# Nanobody design against a bacterial thioredoxin-like fold domain-containing protein

Target sequence: MSHNDKRVHKVEVFSAGCKFCGNVEDEVKQIIGDNDILITYNLNDKSNAVEYYRTADKYGINSVPSVVVDGKLLSCCSSNGFSKDNLAAVLT

Starting nanobody (the binder), numbered sequentially rather than by an antibody scheme: EVQLVESGGGLVQAGGSLRLSCVASGITISDDITAWYRQPPGNERDWVATIFGTFTLYADSVKGRFTVSRDNAKNTLYLQMNSLEPEDTATYYCWDLDYGIWGQGTLVTVSS

Backbone model:
């Protein structure tokens, strides 16, 4: 049976429809594995905004774009913003 | 009757500070998702910051320099802008997501 189940990552991307947020989603897609779970939270989505803002608050997000891996906010995103290299390092 | 009115814009030198106000009337904003947007000359309107309850969220470009807050007794949204840069030059708008309404805007010009 598969031992790879423990290497499946849940990656959550938070955006607010800003100019740079689309690039982060594309960069994340390029880095994650085929079996990884990707969820995107668009904070401008009126239908889901309350839930998405509450989720961002729960993770301690204070700026976007931000990326959460397996329930932990990437260290880059709490300081200088998203870093592709930091995401890749966490996934390995 | 229902409106958001921004004020506090003006001309400021780079490195300076301004505080913008957005007074809501005809609606109560205390429990709403409310936000500041800005429109630089010749460009699209960009999101700046949101406040929802006690939660605040910022665009990366203003994080650490701008602070959004709300005074529920005055039904007023604020944006404190510090360490202003010429790139912050824009018309600033407040927005209430729950009612889908915008203010008229207040112009901020940051000179080098």
């Amino acid at each position: 049976m598969s031992h790879n189940d423990k290497r499946v990552h849940k990656v959550e991307v938070f955006s607010a429809g800003c100019k740079f947020c689309g690039n982060v989603e594309d960069e994340v897609k390029q880095i994650i594995g085929d079996n990884d779970i990707l969820i995107t939270y668009n904070l401008n989505d009126k239908s889901n905004a309350v839930e998405y803002y509450r989720t961002a608050d729960k993770y301690g997000i204070n700026s976007v774009p931000s990326v959460v891996v397996d329930g932990k906010l990437l260290s880059c995103c709490s300081s200088n913003g998203f870093s592709k290299d930091n995401l890749a390092a966490v996934l390995t | 009757e229902v409106q958001l009115v921004e004020s506090g814009g003006g001309l400021v030198q780079a490195g300076g500070s301004l505080r913008l106000s957005c007074v809501a009337s005809g609606i109560t904003i205390s429990d709403d998702i409310t936000a500041w947007y800005r429109q630089p000359p010749g460009n699209e309107r960009d999101w700046v910051a949101t406040i929802f309850g006690t939660f605040t969220l910022y665009a990366d470009s203003v994080k650490g320099r701008f602070t959004v807050s709300r005074d529920n007794a005055k039904n007023t949204l604020y944006l404190q802008m510090n360490s202003l840069e010429p790139e912050d030059t824009a018309t600033y708008y407040c927005w209430d997501l729950d009612y889908g309404i915008w203010g008229q805007g207040t112009l901020v010009t940051v000179s080098s």

All structures and binding effects here are model predictions, and experiments might show something different.

## Across the three CDR loops

Step 1. In the starting design, the first baseline, binder Ile33 rests against target Ala49, Val50 and Tyr53, and binder Phe55 against target Tyr53, Ala56, Asp57 and Ile61. Binder Tyr58 forms backbone hydrogen bonds with target Asn62 and Val64, while binder Ala59 grazes target Val64. What do I33M, F55S, Y58W and A59S do together?

Result: Predicted binding is much weaker, and the baseline stays. The model cannot place the variant reliably. Lost hydrophobic packing is a plausible cause, but no single substitution can be blamed.

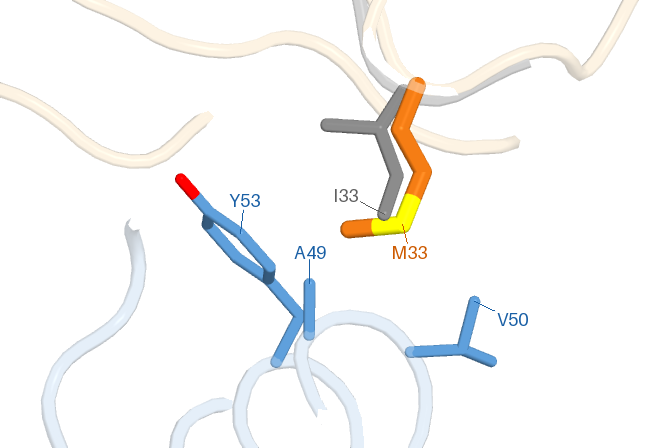
I33M beside target Ala49, Val50 and Tyr53, with the old side chain gray, the new one orange and target residues blue. These views use one predicted model apiece and draw its polar contacts as dashes; the discussion ignores those that don't recur across predictions.

Step 2. Binder Leu97, in CDR3, lies against target Lys46. How does the polar substitution L97Q fare?

Result: Predicted affinity is essentially unchanged, so leucine is retained. Glutamine only brushes target Lys46 and Ala49, suggesting that the leucine's packing contributes little.

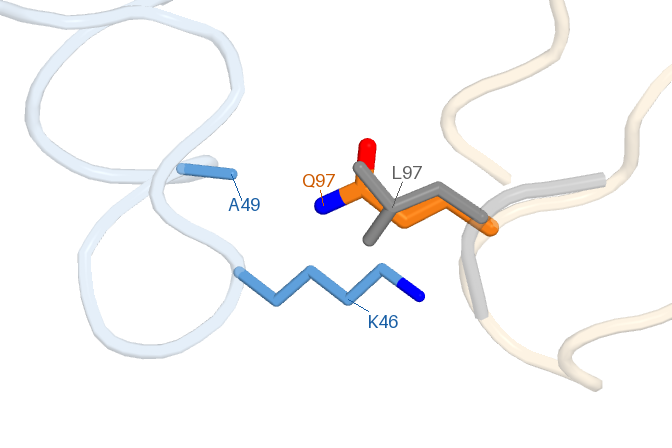
L97Q with target Lys46 and Ala49.

Step 3. What if L97D instead puts a negative charge where binder Leu97 meets target Lys46?

Result: The modelled interaction is about as strong as before, and the baseline stands. Aspartate makes only glancing contact with target Lys46 and Ala49. A nearby opposite charge does not guarantee a useful salt bridge.

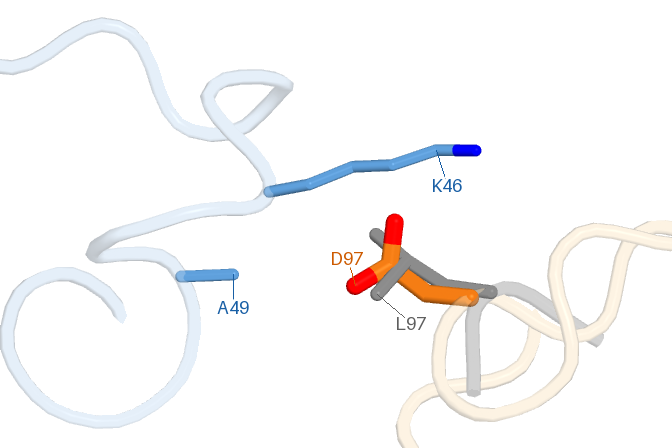
L97D with target Lys46 and Ala49.

## Facing the helix around target Tyr53

Step 4. In CDR2, binder Phe52 covers target Val50 and Tyr53, and binder Phe55 covers target Tyr53, Ala56, Asp57 and Ile61. What follows from F52Y with F55L?

Result: The pair is predicted to diminish binding sharply and is dropped. No dependable binding mode emerges. One ring gains a hydroxyl and the other disappears, and this step cannot separate the effects.

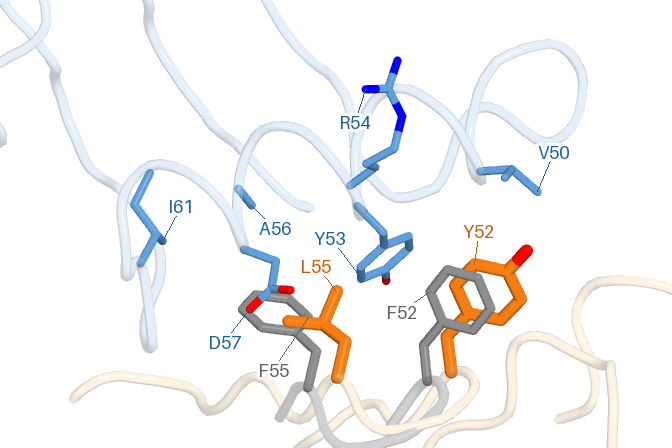
F52Y and F55L near target Val50, Tyr53, Arg54, Ala56, Asp57 and Ile61.

Step 5. What does F55L do alone, replacing the binder ring that lies on target Tyr53, Ala56, Asp57 and Ile61?

Result: Predicted affinity decreases, so Phe55 stays. The variant's placement is again uncertain. Leucine is hydrophobic but smaller and branched, so this patch probably needs a flat ring of about phenylalanine's size.

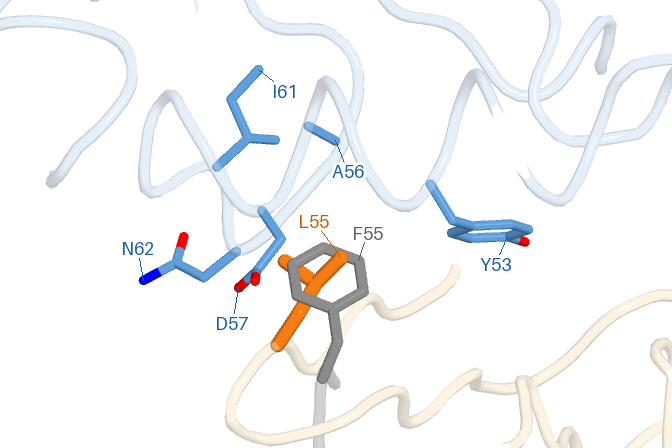
F55L near target Tyr53, Ala56, Asp57 and Ile61.

Step 6. Binder Phe52 and Phe55 both lean on target Tyr53. How does the design respond to F52D and F55H?

Result: It is far inferior by the score, has no trustworthy pose and is set aside. Swapping two nonpolar rings for a carboxylate and a smaller polar ring likely strips away packing, though each one's share is unknown.

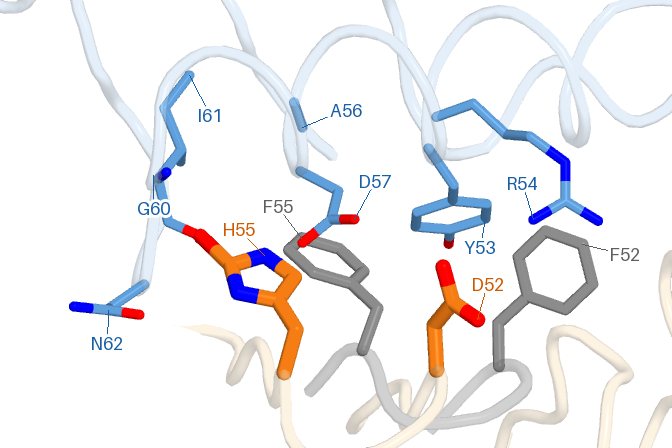
F52D and F55H near target Tyr53, Arg54, Asp57 and Ile61.

Step 7. F55Y adds a hydroxyl to the binder ring next to target Tyr53, Ala56, Asp57 and Ile61. What is the effect?

Result: The substitution is predicted to boost binding and enters the baseline. Tyr55 still lies on target Tyr53, Ala56 and Asp57, and now hydrogen-bonds to the backbone of target Ile61. Keeping the ring's shape while adding a polar anchor likely explains the gain.

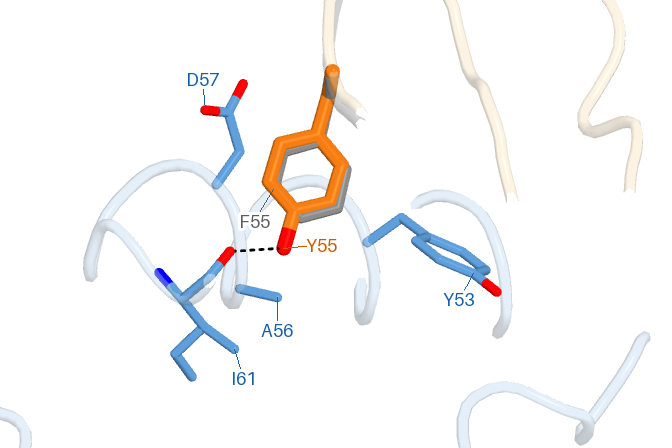
F55Y with target Tyr53, Ala56, Asp57 and Ile61.

Step 8. Binder Phe52 touches target Val50 and Tyr53. What does the same addition, F52Y, do here?

Result: Predicted binding holds level, and the baseline keeps Phe52. Tyrosine stays on target Tyr53 and hydrogen-bonds to target Arg54, but no longer packs against target Val50. The gain and loss may cancel.

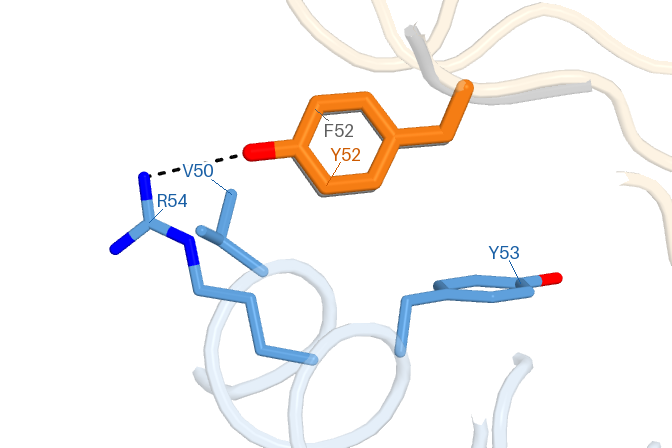
F52Y with target Val50, Tyr53 and Arg54.

Step 9. Binder Ile33, in CDR1, nestles against target Ala49, Val50 and Tyr53. How does I33W fare?

Result: The modelled interaction gets weaker, and isoleucine remains. The model finds no convincing placement, perhaps because tryptophan is too bulky to fit against the helix.

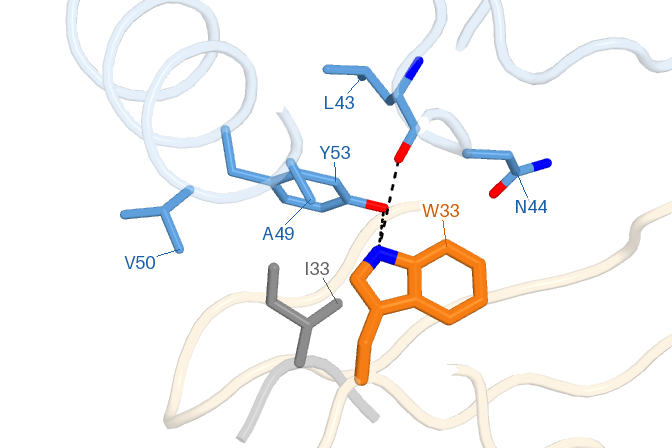
I33W near target Leu43, Asn44, Ala49, Val50 and Tyr53.

Step 10. Binder Tyr55 sits on target Tyr53, Ala56 and Asp57 and bonds to the backbone of target Ile61. What happens with Y55W?

Result: Predicted affinity decreases steeply, so Tyr55 is kept. The complex cannot be modelled with confidence. Tryptophan lacks the hydroxyl, but so does phenylalanine, which is tolerated, making the larger ring system the likelier problem.

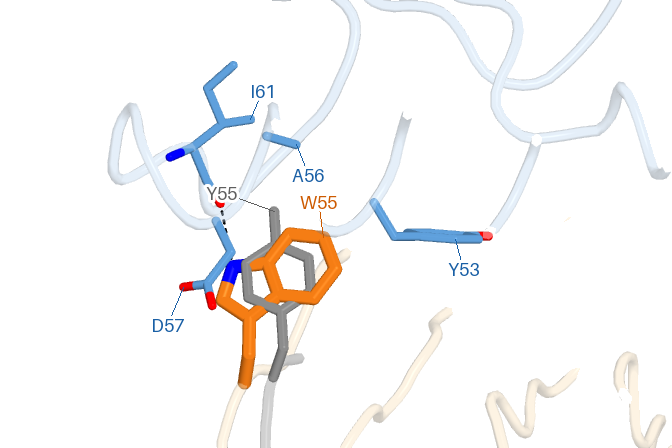
Y55W near target Tyr53, Ala56, Asp57 and Ile61.

Step 11. Binder Phe52 rests on target Val50 and Tyr53, whereas binder Tyr99 has no lasting target contact. What do F52R and Y99N do?

Result: Predicted binding is far weaker, with no reliable pose, and both are discarded. Arginine removes a ring and brings positive charge near target Arg54, which could be unfavorable. An indirect effect of Y99N on CDR3 cannot be excluded.

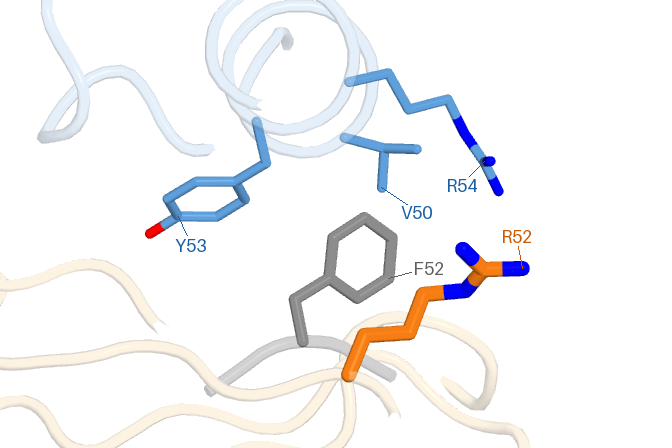
F52R near target Val50, Tyr53 and Arg54.

## CDR2 and the target loop from Ile61 to Val64

Step 12. Binder Phe52 contacts target Val50 and Tyr53, and binder Thr56 skims target Ile61 and Asn62. Binder Tyr58 pairs its backbone with target Asn62 and Val64, while binder Asp98 has no steady partner. What comes of F52Y, T56L, Y58I and D98E?

Result: The combination is superior by the score and becomes the baseline. Ile58 keeps the backbone bonds and adds packing on target Ser63, although binder Asp60 loses its hydrogen bond to that serine. Tyr52 lies on target Tyr53, Leu56 remains peripheral, and Glu98 has no steady contact. Isoleucine favors extended backbones and may suit this pairing, but its contribution is not isolated.

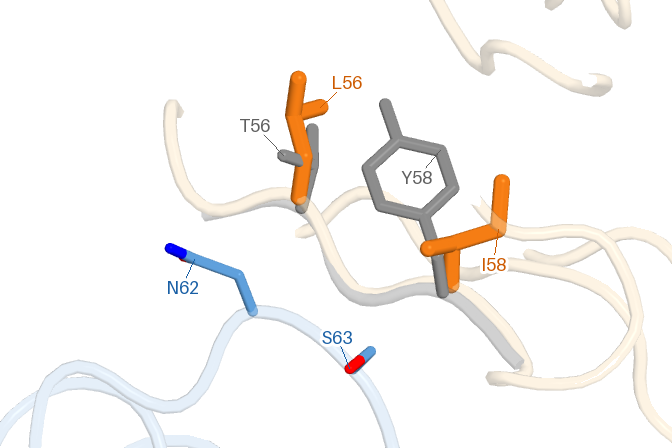
Y58I and T56L with target Asn62 and Ser63.

Step 13. Binder Leu56 only grazes target Ile61 and Asn62, and binder Ala59 only grazes target Val64. How do L56R and A59M perform?

Result: Predicted affinity increases, and both are carried forward. The new side chains stay at the margin, so their contacts do not explain the gain. The hydrogen bond from binder Asp60 to target Ser63 returns, possibly through a small shift in the loop.

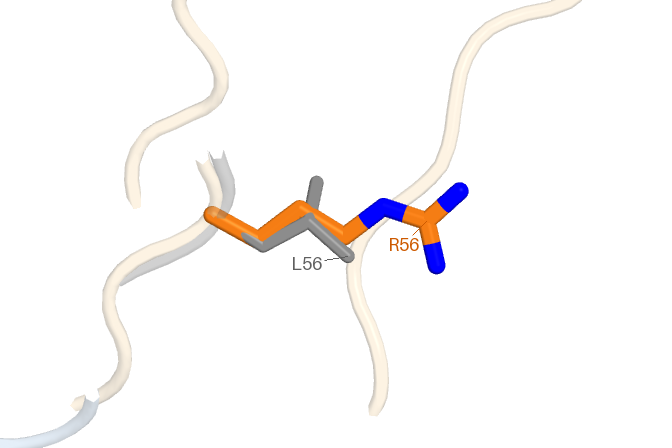
L56R, with no target residue close enough to be drawn.

Step 14. Binder Thr50, Tyr52 and Tyr55 all touch target Tyr53 and hydrogen-bond to target Tyr53, Arg54 and the Ile61 backbone, respectively. Binder Leu57 spans target Tyr53 and Ile61 through Val64. What do T50E, Y52D, Y55V and L57M do?

Result: The modelled interaction gets much weaker, and the baseline is unchanged. No credible pose is found. Removing two rings and introducing two acids probably disrupts the packing around target Tyr53, though individual effects are unresolved.

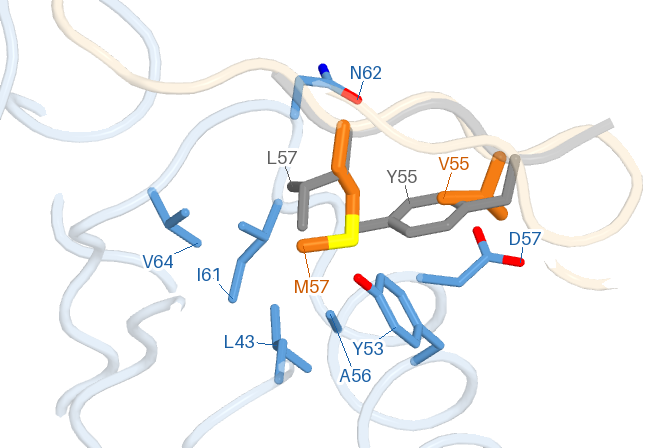
L57M and Y55V, with the variant laid onto the earlier design's pose, near target Tyr53, Asp57, Ile61 and Val64.

Step 15. Binder Tyr52 lies on target Tyr53 and bonds to target Arg54, while binder Met59 brushes target Val64. What follows from Y52T and M59A?

Result: These substitutions are predicted to diminish binding greatly and are not kept. Thr52 has no stable target contact, Ala59 still brushes target Val64, and binder Leu57 gains packing on target Leu43. Since earlier baselines tolerate Ala59, the lost ring is the likelier main cause, although Y52T is not tested alone.

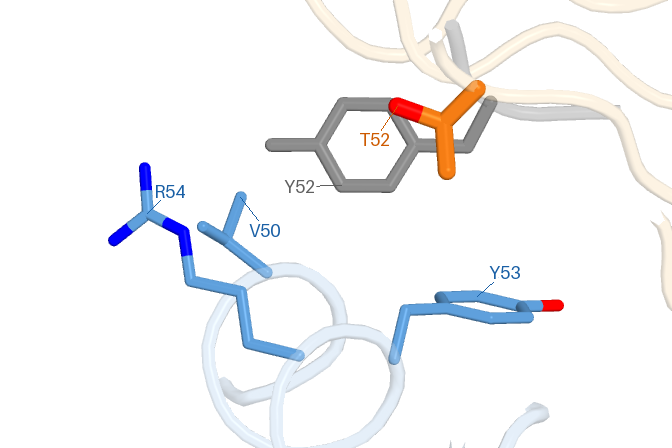
Y52T near target Val50, Tyr53 and Arg54.

## CDR1, CDR3 and the helix face

Step 16. Binder Ser30, in CDR1, makes no persistent contact with the target. What does S30A do?

Result: Predicted affinity stays about the same, and serine is retained. Alanine does not engage the target either, consistent with a position outside the interface.

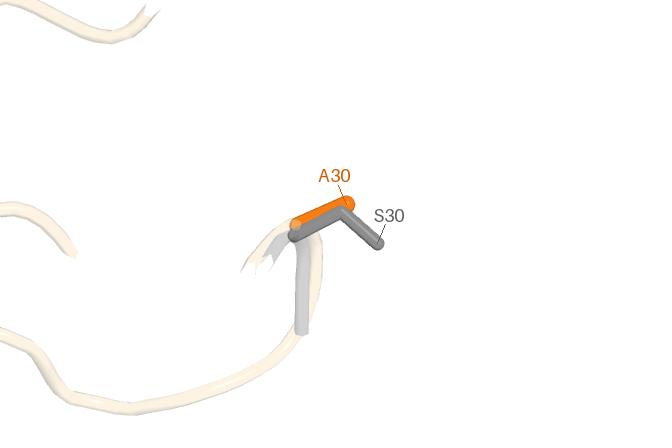
S30A, with no target residue near enough to be drawn.

Step 17. Binder Leu97 still lies against target Lys46. How does L97P fare?

Result: Predicted binding is stronger, and proline joins the baseline. Pro97 packs against target Val50, and the interface rearranges. Binder Tyr37 trades its hydrogen bond to target Asn44 for bonds to target Tyr53 and the Leu43 backbone, and packs on target Lys46. Binder Ile33 loses contact with target Ala49, and binder Thr50 loses its hydrogen bond to target Tyr53. Proline restricts the backbone and may hold CDR3 in a shape that permits a better overall fit.

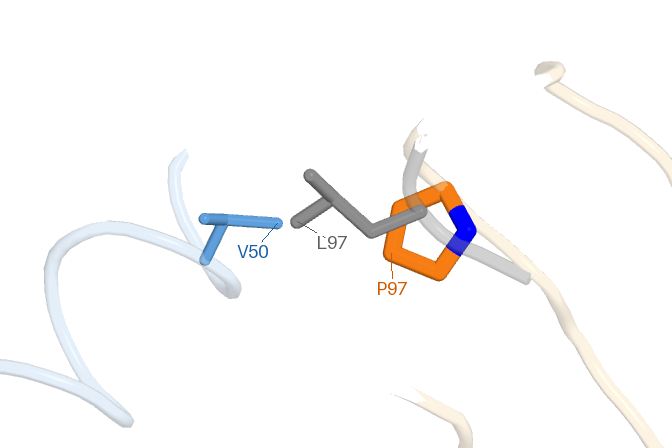
L97P with target Val50, the old binder laid onto the new pose.

Step 18. Binder Tyr55 now rests on target Asp57 and hydrogen-bonds to the backbone at target Asp57 and Ile61. What is the effect of Y55H?

Result: The variant is inferior by the score, so tyrosine stays. Histidine keeps the packing and the bond to target Ile61, but not the bond to the target Asp57 backbone. Binder Tyr52 also loses a hydrogen bond to target Asp57, while gaining packing on target Arg54. The smaller ring probably cannot match tyrosine's reach.

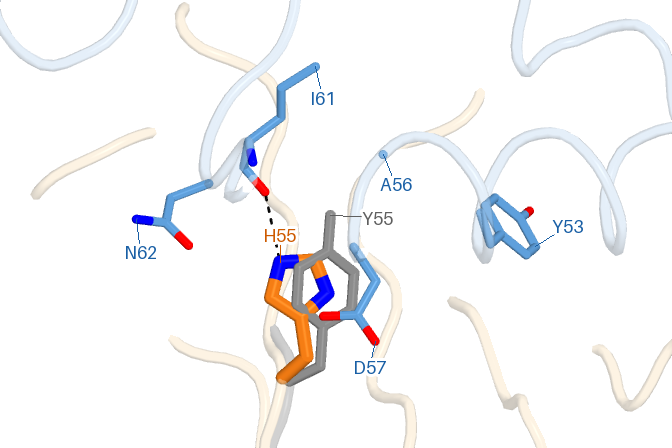
Y55H near target Tyr53, Ala56, Asp57 and Ile61.

Step 19. Binder Ala35 skims target Tyr53, and binder Ile58 packs on target Ser63 while pairing with the backbone on either side. Binder Trp95 covers target Lys46 and Ala49, and binder Pro97 meets target Val50. What do A35L, I58Q, W95D and P97Y do together?

Result: Predicted affinity decreases markedly, and none is adopted. Leu35 remains marginal, Gln58 keeps the backbone bonds but loses its packing, and Asp95 hardly reaches target Lys46. Tyr97 bonds to target Asn44 and the Leu43 backbone and packs on target Lys46 and Ala49. Binder Tyr37 loses its links to target Leu43, Lys46 and Tyr53, while binder Ile33, Thr50 and Tyr52 regain helix contacts. The new contacts apparently fail to offset the losses, but no single substitution can be held responsible.

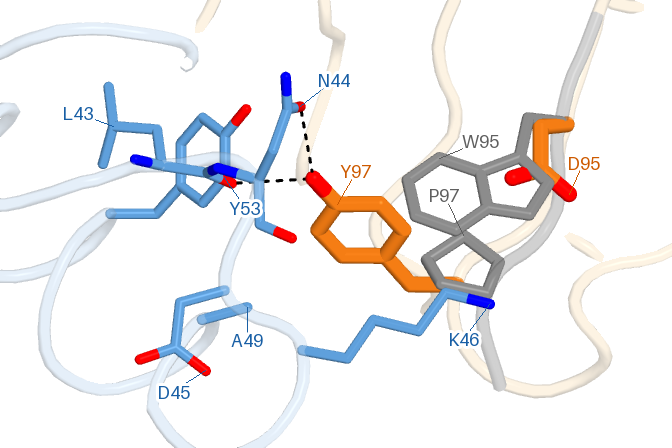
P97Y and W95D near target Leu43, Asn44, Lys46 and Ala49, the old binder laid onto the new pose.

## What this target wants from a binder

The best design is the baseline from step 17, carrying F52Y, F55Y, T56R, Y58I, A59M, L97P and D98E. Its predicted binding is much stronger than the starting design's, and its interface is modelled with confidence.

Final sequence: EVQLVESGGGLVQAGGSLRLSCVASGITISDDITAWYRQPPGNERDWVATIYGTYRLIMDSVKGRFTVSRDNAKNTLYLQMNSLEPEDTATYYCWDPEYGIWGQGTLVTVSS

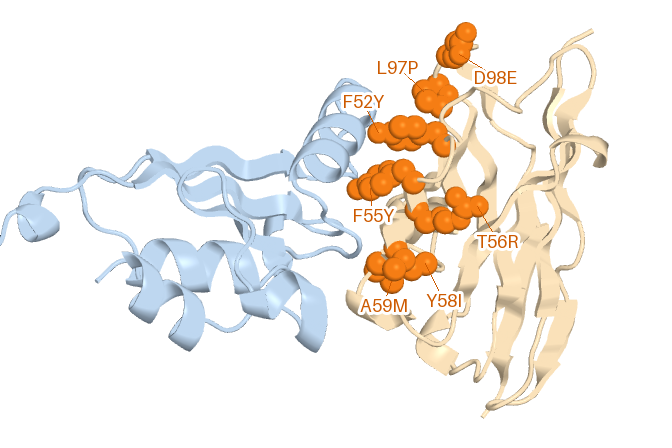
The whole final complex, with the target pale blue, the binder pale orange and side chains that differ from the start as orange spheres.

The predictions favor a binder that grips both the helix around target Tyr53 and the loop after it. Binder Ile33, Tyr37, Trp47 and Thr50 surround that tyrosine, with a moderately sized hydrophobic side chain preferred at 33. Binder position 55 does best with tyrosine, whose ring packs on the helix and whose hydroxyl can reach the target backbone. Position 52 accepts phenylalanine or tyrosine.

Along the loop, binder Leu57 supplies hydrophobic packing, while Ile58 and Asp60 pair with the backbone at target Asn62 and Val64. In CDR3, the predictions favor proline at 97, against target Val50, and retaining Trp95 over target Lys46 and Ala49. The framework contributes too, with binder Asp46 and Trp47 bonding to target Asn44 and binder Trp102 lying on target Lys46.

The predictions argue against tryptophan at binder position 33 or 55, and against leucine or histidine at 55. Every variant without an aromatic ring at 52 also fares poorly, though always alongside other substitutions, so that ring is best preserved.